The target is an Hcp family type VI secretion system effector from Pseudomonadota.

Target sequence: MPVPAYMTIEGATQGDISAGACSADSIGTLSKSSHEDEIMVQAFSGDIIVPKDPQSGQPSGQRVHDGFTITKIFDKSSPMLYQALSTGEQLNSVVLKWFRTAPSGEQEHYFTIEAKEATITGIRTQMPNCLDPNNNSFTHMEEVSFSYKEINWTHEVAGTSGTDSWNS

Starting nanobody, numbered sequentially along the chain: QVQLQESGGGLVQAGGSLRLSCAASGTTVEDNVMGWYRQAPGKEREFVATILPVGMRAYADSVKGRFTISRDNAKNTVYLQMNSLKPEDTAVYYCAVQAMPFSPPDYWGQGTQVTVSS

Structure prediction before any mutation:
């Protein structure tokens, strides 16, 4: 069974954008006390393109990071994210944590992505037609897209990590 | 102990499609950076695609939009869906496991031949 990821965001202006995002006042019955100050992430996508430079005869050393997009429900962070988009606020740190069921049966934090010097590049908000019975399992959702200048990957159980960064 | 077994290669006409599979044992595809590489005759092995544990992906620009890497964690298998195949895609395709994105792979499969005829 897929487990949601959880995200924290430190904005250069607004501070802890994710504070209270997974609290009962924010998302109701979906709240998790162990993740109260984190944004619940329903889906994640991100692609990187590796160019080859045929003119130099060498692989291009600079990967093209298209950024990443998350899917989330409306929560306490939503107005602060719209504010960050509208002002172009730099996000000093965006941390995503993935969890899985350990052999003990407990949820374990096994993977982390940290994006640094990030910016929100778009928010797409959808409310499916609630009069259409095919939408009974949907809720109000938004897709938030990010760009970044540095990314770090960590496998928390294996103890391995990597980074990629560039001057843009 | 890590073993990677590729399958699904073959002969296909240009414009066609193939899906490659890589069954893993001795490691889990969910926990590792899994990748596809290829080697054409007389050329060095080159990067095609990777998928990170959390689903972030990387592609060579020569295959972007035509190839899709995916995995099935329950079957411990990685896939490469190859669409709109071109003769220059002809190569032996290798599944690989690596510790980090963009690092050299730690383990390789035996490879499967893909031949695209014009």
């Amino acid at each position: 069974m897929p487990v949601p990821a959880y995200m924290t965001i430190e904005g250069a202006t607004q501070g802890d954008i994710s504070a209270g995002a997974c609290s009962a006042d924010s998302i109701g019955t979906l709240s998790k006390s162990s993740h109260e100050d984190e944004i619940m992430v329903q889906a994640f996508s991100g692609d990187i393109i590796v160019p080859k430079d045929p003119q130099s005869g060498q692989p291009s050393g600079q990967r093209v990071h298209d950024g990443f997009t998350i899917t989330k429900i409306f929560d306490k962070s939503s107005p602060m994210l719209y504010q960050a988009l509208s002002t172009g606020e730099q996000l000093n740190s965006v941390v995503l944590k993935w969890f899985r069921t350990a052999p003990s049966g407990e949820q374990e934090h096994y993977f982390t992505i940290e994006a640094k010097e990030a910016t929100i590049t778009g928010i797409r908000t959808q409310m499916p037609n609630c009069l259409d019975p095919n939408n009974n399992s949907f809720t109000h959702m938004e897709e938030v897209s990010f760009s970044y200048k540095e990314i770090n990957w960590t496998h928390e159980v294996a103890g391995t990590s990597g980074t990629d960064s560039w001057n843009s | 102990q890590v073993q990677l077994q590729e399958s699904g290669g073959g002969l296909v006409q240009a414009g066609g499609s193939l899906r490659l599979s890589c069954a893993a044992s001795g490691t889990t595809v969910e926990d590792n950076v899994m990748g596809w590489y290829r080697q054409a005759p007389g050329k060095e092995r080159e990067f095609v695609a990777t998928i990170l544990p959390v689903g972030m992906r990387a592609y060579a620009d020569s295959v972007k939009g035509r190839f899709t890497i995916s995995r099935d964690n329950a079957k411990n298998t990685v896939y490469l869906q190859m669409n709109s195949l071109k003769p220059e895609d002809t190569a032996v395709y290798y599944c690989a496991v690596q510790a980090m994105p963009f690092s050299p792979p730690d383990y390789w499969g035996q490879g499967t031949q893909v031949t695209v005829s014009s």

Every structure and effect described here comes from computational prediction rather than measurement.

What does Tyr59Leu do to predicted binding? It improves it, and this mutant becomes the template, the design that receives further edits. Either residue at this CDR2 position forms backbone hydrogen bonds with the target's Ile48 and Val50, so that pairing needs no aromatic ring. The binder's neighbouring Ala58 stops packing against Ile48, and the contacts leave the gain unexplained.

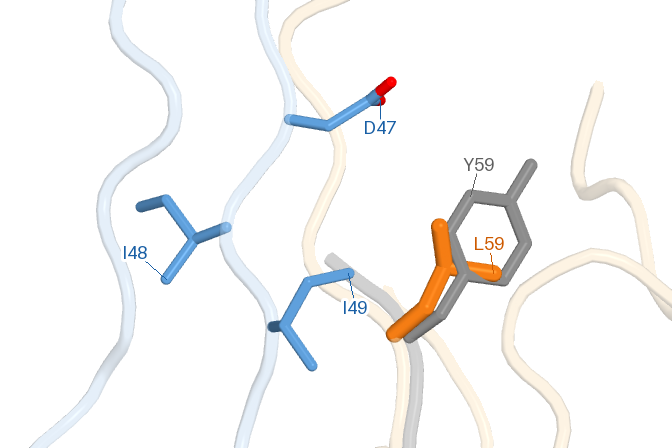
Tyr59Leu beside the target's Asp47, Ile48 and Ile49, with the old side chain gray, the new one orange and target residues blue. The close-ups each come from a single predicted structure, whose polar contacts are dashed; the text follows the consensus of the predictions, so the two can differ.

Does predicted binding drop with Met56Ile + Met100His? Yes, steeply, and the mutant cannot be placed reliably. In the template, CDR2's Met56 lies against the target's Phe44, Gly46, Ile48, Ile151 and Trp153, while CDR3's Met100 meets Phe111, Trp153, Thr160 and Ser161. Flexible methionine may fit these surfaces better than branched isoleucine or polar histidine, though either edit could be responsible.

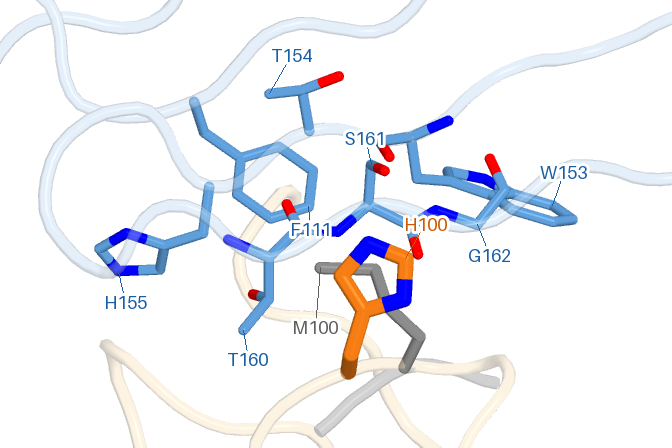
Met100His, overlaid on the template's pose, near the target's Phe111, Trp153, Thr160 and Ser161.

Is Asp31Gly + Pro53Ser harmful or helpful? Very harmful in the prediction, which finds no dependable binding position. CDR1's Asp31 had a salt bridge with the target's Arg100 and a backbone hydrogen bond to His155, and CDR2's Pro53 rested on the target's Phe111. The pair removes a charge and a rigid nonpolar ring, and may loosen both loops.

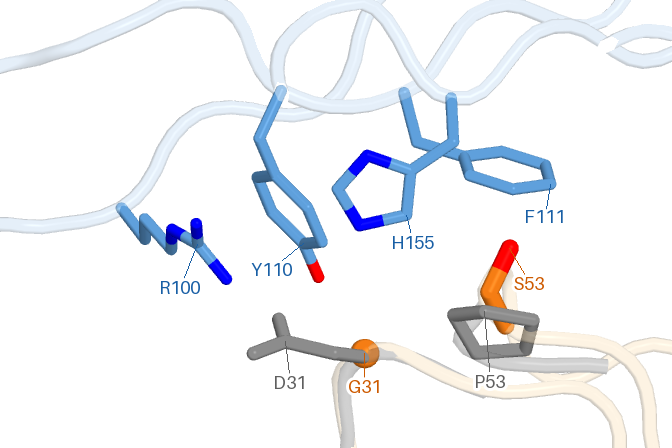
Asp31Gly + Pro53Ser, overlaid on the template's pose, with the target's Arg100, Phe111 and His155.

How does Asp31Pro + Arg57Gln affect modelled binding? It impairs it. Pro31 leans on the target's His155 but loses aspartate's hydrogen bond there and its salt bridge to Arg100. Gln57 keeps CDR2's backbone bonds to the target's Gly46 and Ile48, but trades a salt bridge with Asp47 for a hydrogen bond. Losing both charge pairs plausibly explains the decline.

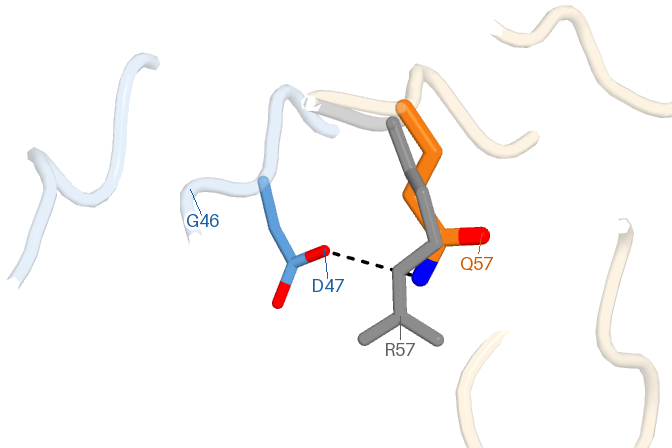
Arg57Gln beside the target's Gly46 and Asp47.

Does the Val54Ile + Leu59Tyr mutant lose predicted binding? Yes, it does. CDR2's Ile54 touches the target's Trp98, Phe111 and Ile113 just as valine did. Tyr59 keeps the backbone bonds, and the binder's Ala58 packs against the target's Ile48 again. The contacts reveal no cause, though undoing the favourable leucine edit is a reasonable suspect.

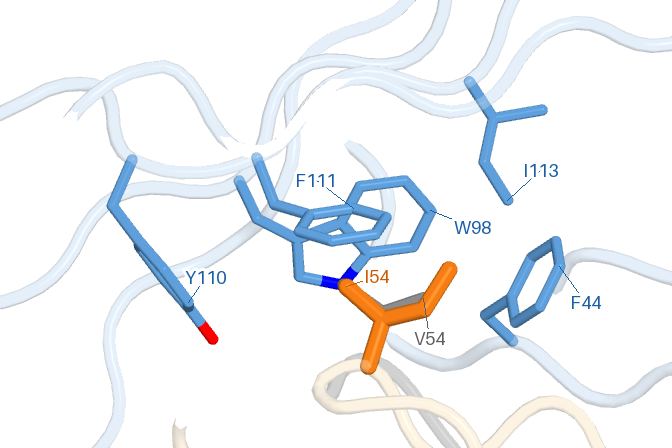
Val54Ile among the target's Trp98, Phe111 and Ile113.

Does Gly55Asp + Pro101Met harm or help? It is predicted to help, and both edits join the template. CDR2's Gly55 had no lasting contact, whereas Asp55 forms a backbone hydrogen bond with the target's Gly46, apparently extending the strand pairing. CDR3's Met101 covers the target's Trp153, as proline did. The binder's Glu30, Pro53 and Met56 also gain contacts with the target's Arg100, His155 and Phe68, respectively. Neither edit can be credited alone.

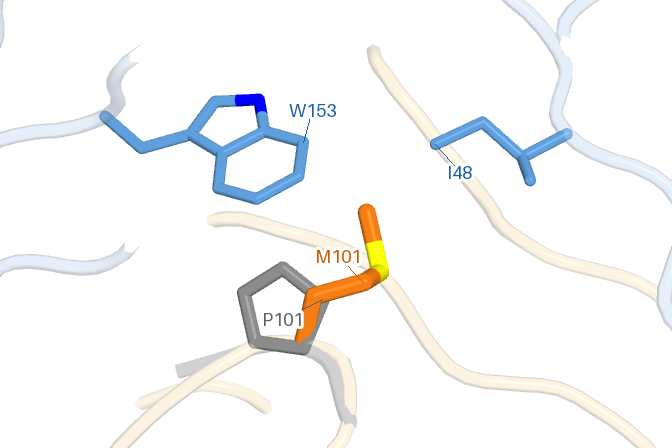
Pro101Met near the target's Ile48 and Trp153.

What becomes of computed binding with Pro53Gln + Val54Ile? It is badly impaired. Gln53 retains proline's contacts with the target's Phe111 and His155, and Ile54 adds Phe44 and Ile113 to valine's Trp98 and Phe111. In CDR3, Met101 gains the target's Ile48 while Met100 loses Trp153. The extra packing is no benefit overall, perhaps because CDR2 has lost proline's rigidity.

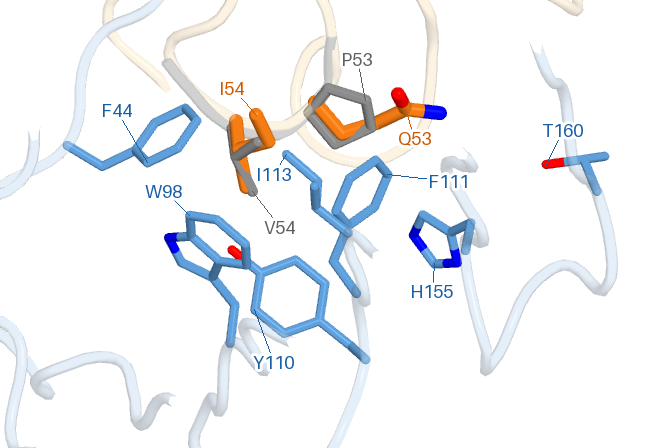
Pro53Gln + Val54Ile with the target's Phe44, Trp98, Phe111, Ile113 and His155.

Is binding expected to fall with Arg57Gly + Met100Thr? Yes, sharply, and no convincing complex emerges. Arg57 paired its backbone with the target's Gly46 and Ile48, and glycine may leave that strand too flexible. Threonine may also be too short to replace Met100 across the target's Trp153, Thr160 and Ser161. The two effects cannot be separated.

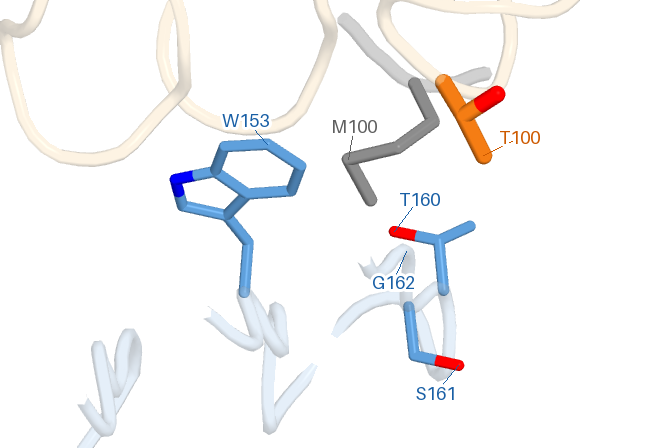
Met100Thr, overlaid on the template's pose, near the target's Trp153, Thr160 and Ser161.

Is Phe102Tyr harmful or helpful? Severely harmful, by prediction, with the mutant's placement left uncertain. CDR3's Phe102 nestles against the target's Ile48, Arg63 and Trp153. Tyrosine adds only a hydroxyl, which suggests that this spot lacks either the room or a hydrogen-bonding partner for it.

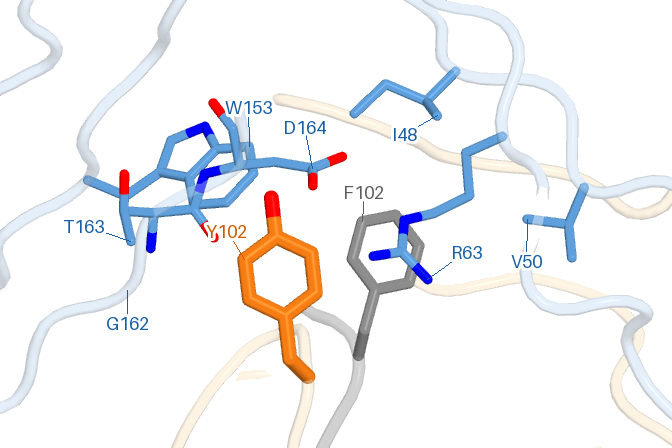
Phe102Tyr, overlaid on the template's pose, among the target's Ile48, Val50, Arg63 and Trp153.

And Val54Trp, what is its predicted effect on binding? A large loss, with no trustworthy arrangement of the two proteins. Val54 sits against the target's Trp98 and Phe111. Tryptophan shares their aromatic character, but its double ring is probably too bulky for the space.

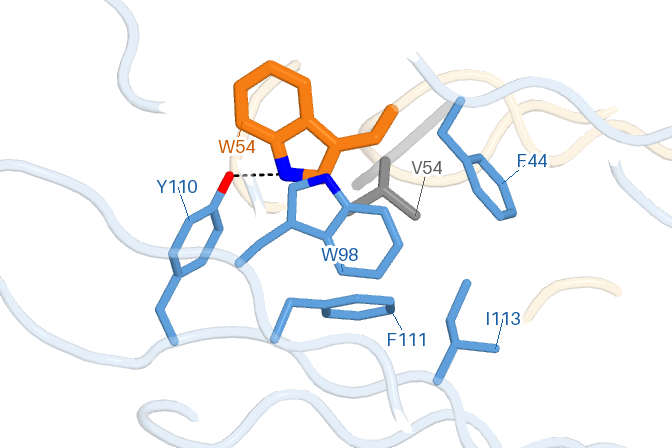
Val54Trp beside the target's Phe44, Trp98, Phe111 and Ile113.

Does modelled binding drop with Pro53Gly? Yes, drastically, and the binder finds no reliable position. Proline packed against the target's Phe111 and His155 while restraining CDR2's backbone. Glycine offers neither service, so this single edit suggests that the ring's shape, its stiffness or both matter.

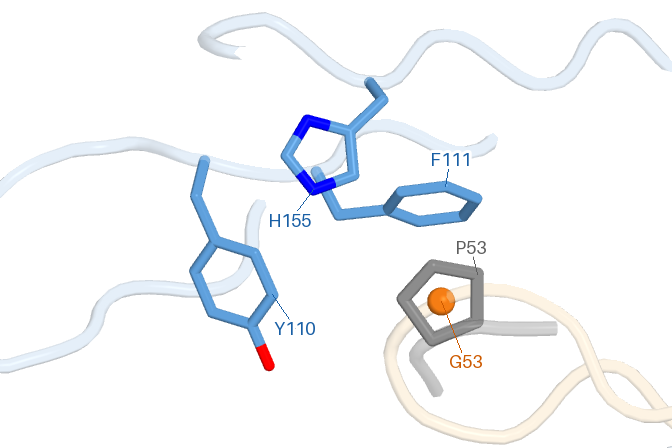
Pro53Gly, overlaid on the template's pose, near the target's Tyr110, Phe111 and His155.

Is Val54Ile alone harmful or helpful? Neither, apparently: predicted binding is about the same, and the template keeps valine. Isoleucine again reaches the target's Phe44 and Ile113 as well as Trp98 and Phe111, so one more carbon seems to fit without benefit. This points to Pro53Gln as the likely main liability in their earlier pairing.

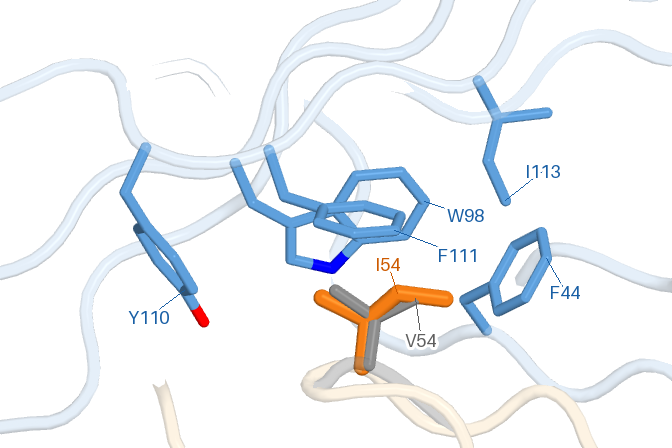
Val54Ile with the target's Phe44, Trp98, Phe111 and Ile113.

What does Ala58Lys mean for computed binding? It impairs it greatly, and the complex cannot be modelled with confidence. Ala58 only grazes the target's Ile48 and Val50, but it lies within CDR2's paired strand. A long, positive side chain may crowd those nonpolar residues or be repelled by the target's nearby Arg63.

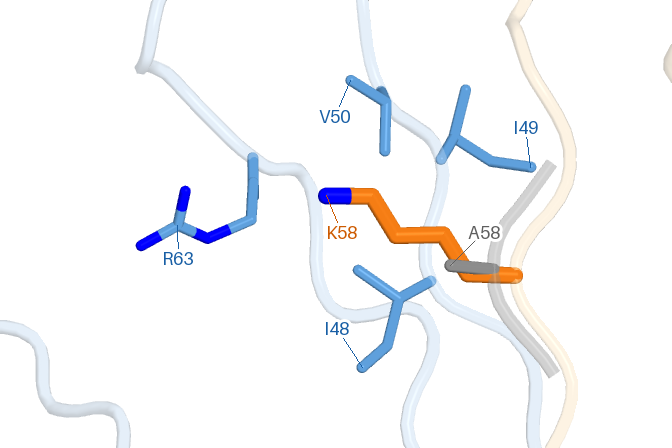
Ala58Lys, overlaid on the template's pose, near the target's Ile48, Val50 and Arg63.

Does predicted binding decline with Glu30Asp + Ala99Asn? No, it holds roughly steady, and the template is unchanged. CDR1's shorter Asp30 preserves glutamate's salt bridge with the target's Arg100 and backbone hydrogen bond to His155. CDR3's Ala99 brushed the target's Thr160, while Asn99 has no consistent partner. The binder's Met56 loses the target's Ile151, and Met100 loses Trp153 and Thr160, at no evident net cost.

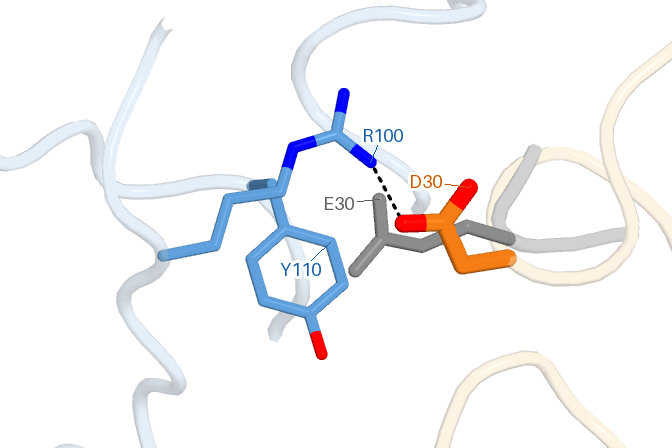
Glu30Asp beside the target's Arg100 and Tyr110.

Does Met56Lys + Phe102Tyr hurt or help? It hurts badly in the prediction, leaving no credible bound position. Lysine would put a charge where Met56 meets the target's Phe44, Gly46, Phe68, Ile151 and Trp153, a largely hydrophobic patch. But Phe102Tyr was already as damaging alone, so lysine's share is unknown.

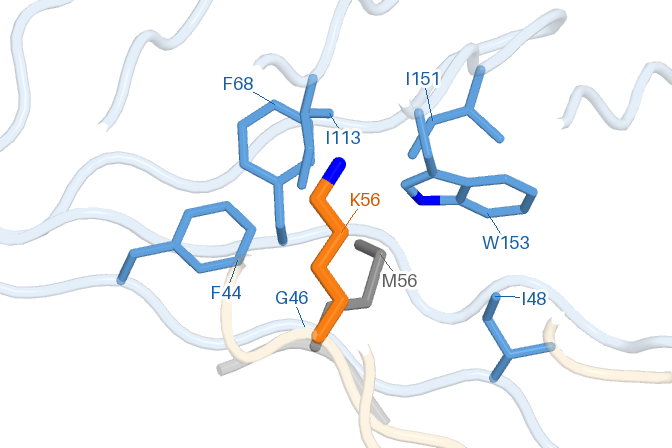
Met56Lys, overlaid on the template's pose, among the target's Phe44, Phe68, Ile151 and Trp153.

How does Val33Ala change predicted binding? It improves it, and the edit is kept. Neither valine nor alanine at this CDR1 position touches the target consistently. Yet in CDR3, Ala99 now packs against the target's Thr160, and Met100 gains Phe111 and Thr154. The smaller side chain may act indirectly, giving CDR3 room to settle.

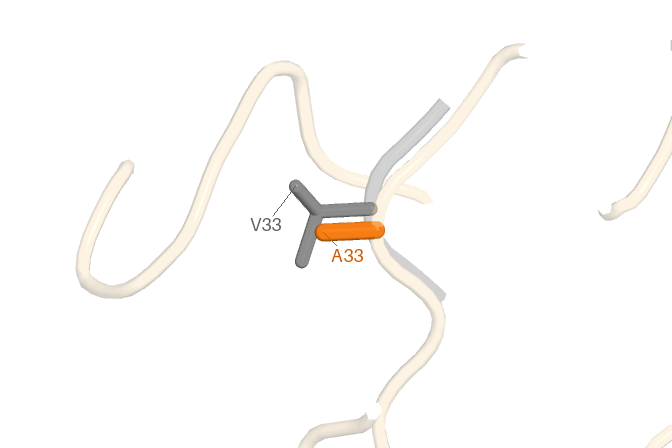
Val33Ala, with no target residue close enough to be drawn.

Which design comes out best? The one carrying Val33Ala + Gly55Asp + Tyr59Leu + Pro101Met, whose interface is confidently modelled and whose predicted binding is far better than the starting nanobody's.

Its sequence: QVQLQESGGGLVQAGGSLRLSCAASGTTVEDNAMGWYRQAPGKEREFVATILPVDMRALADSVKGRFTISRDNAKNTVYLQMNSLKPEDTAVYYCAVQAMMFSPPDYWGQGTQVTVSS

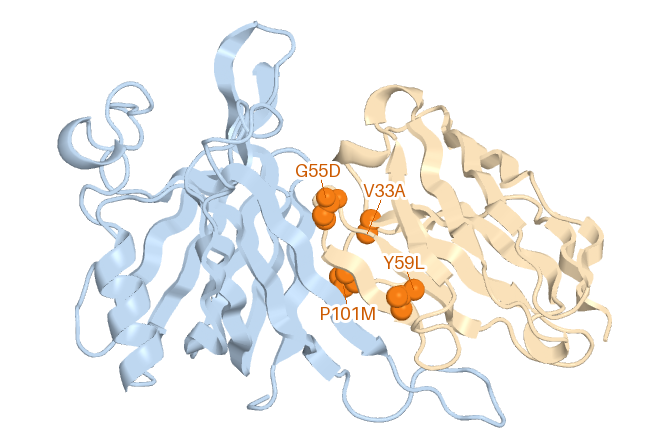
The final complex, with the target pale blue, the binder pale orange and side chains that differ from the start as orange spheres.

What does this target want from a binder? The predictions favor a strand that pairs with its Gly46, Ile48 and Val50, here through the backbone of the binder's Asp55, Arg57, Leu59 and Asp61, with leucine preferred over tyrosine at 59. Alongside, they favor nonpolar cover for the target's Phe44, Trp98, Phe111 and Trp153, supplied by the binder's Leu52, rigid Pro53, valine or isoleucine at 54, flexible methionines at 56, 100 and 101, and Phe102. The best design also matches charges: binder acids at 30 and 31 face the target's Arg100, binder Arg57 faces Asp47, and framework Glu46 faces Lys52. Small binder residues seem to suit positions 33 and 58.

The single edits that the predictions most clearly warn against are glycine at 53, tryptophan at 54, lysine at 58 and tyrosine at 102. Replacing the binder's Asp31, Met56, Arg57 or Met100 also looks risky, although that evidence comes only from paired edits.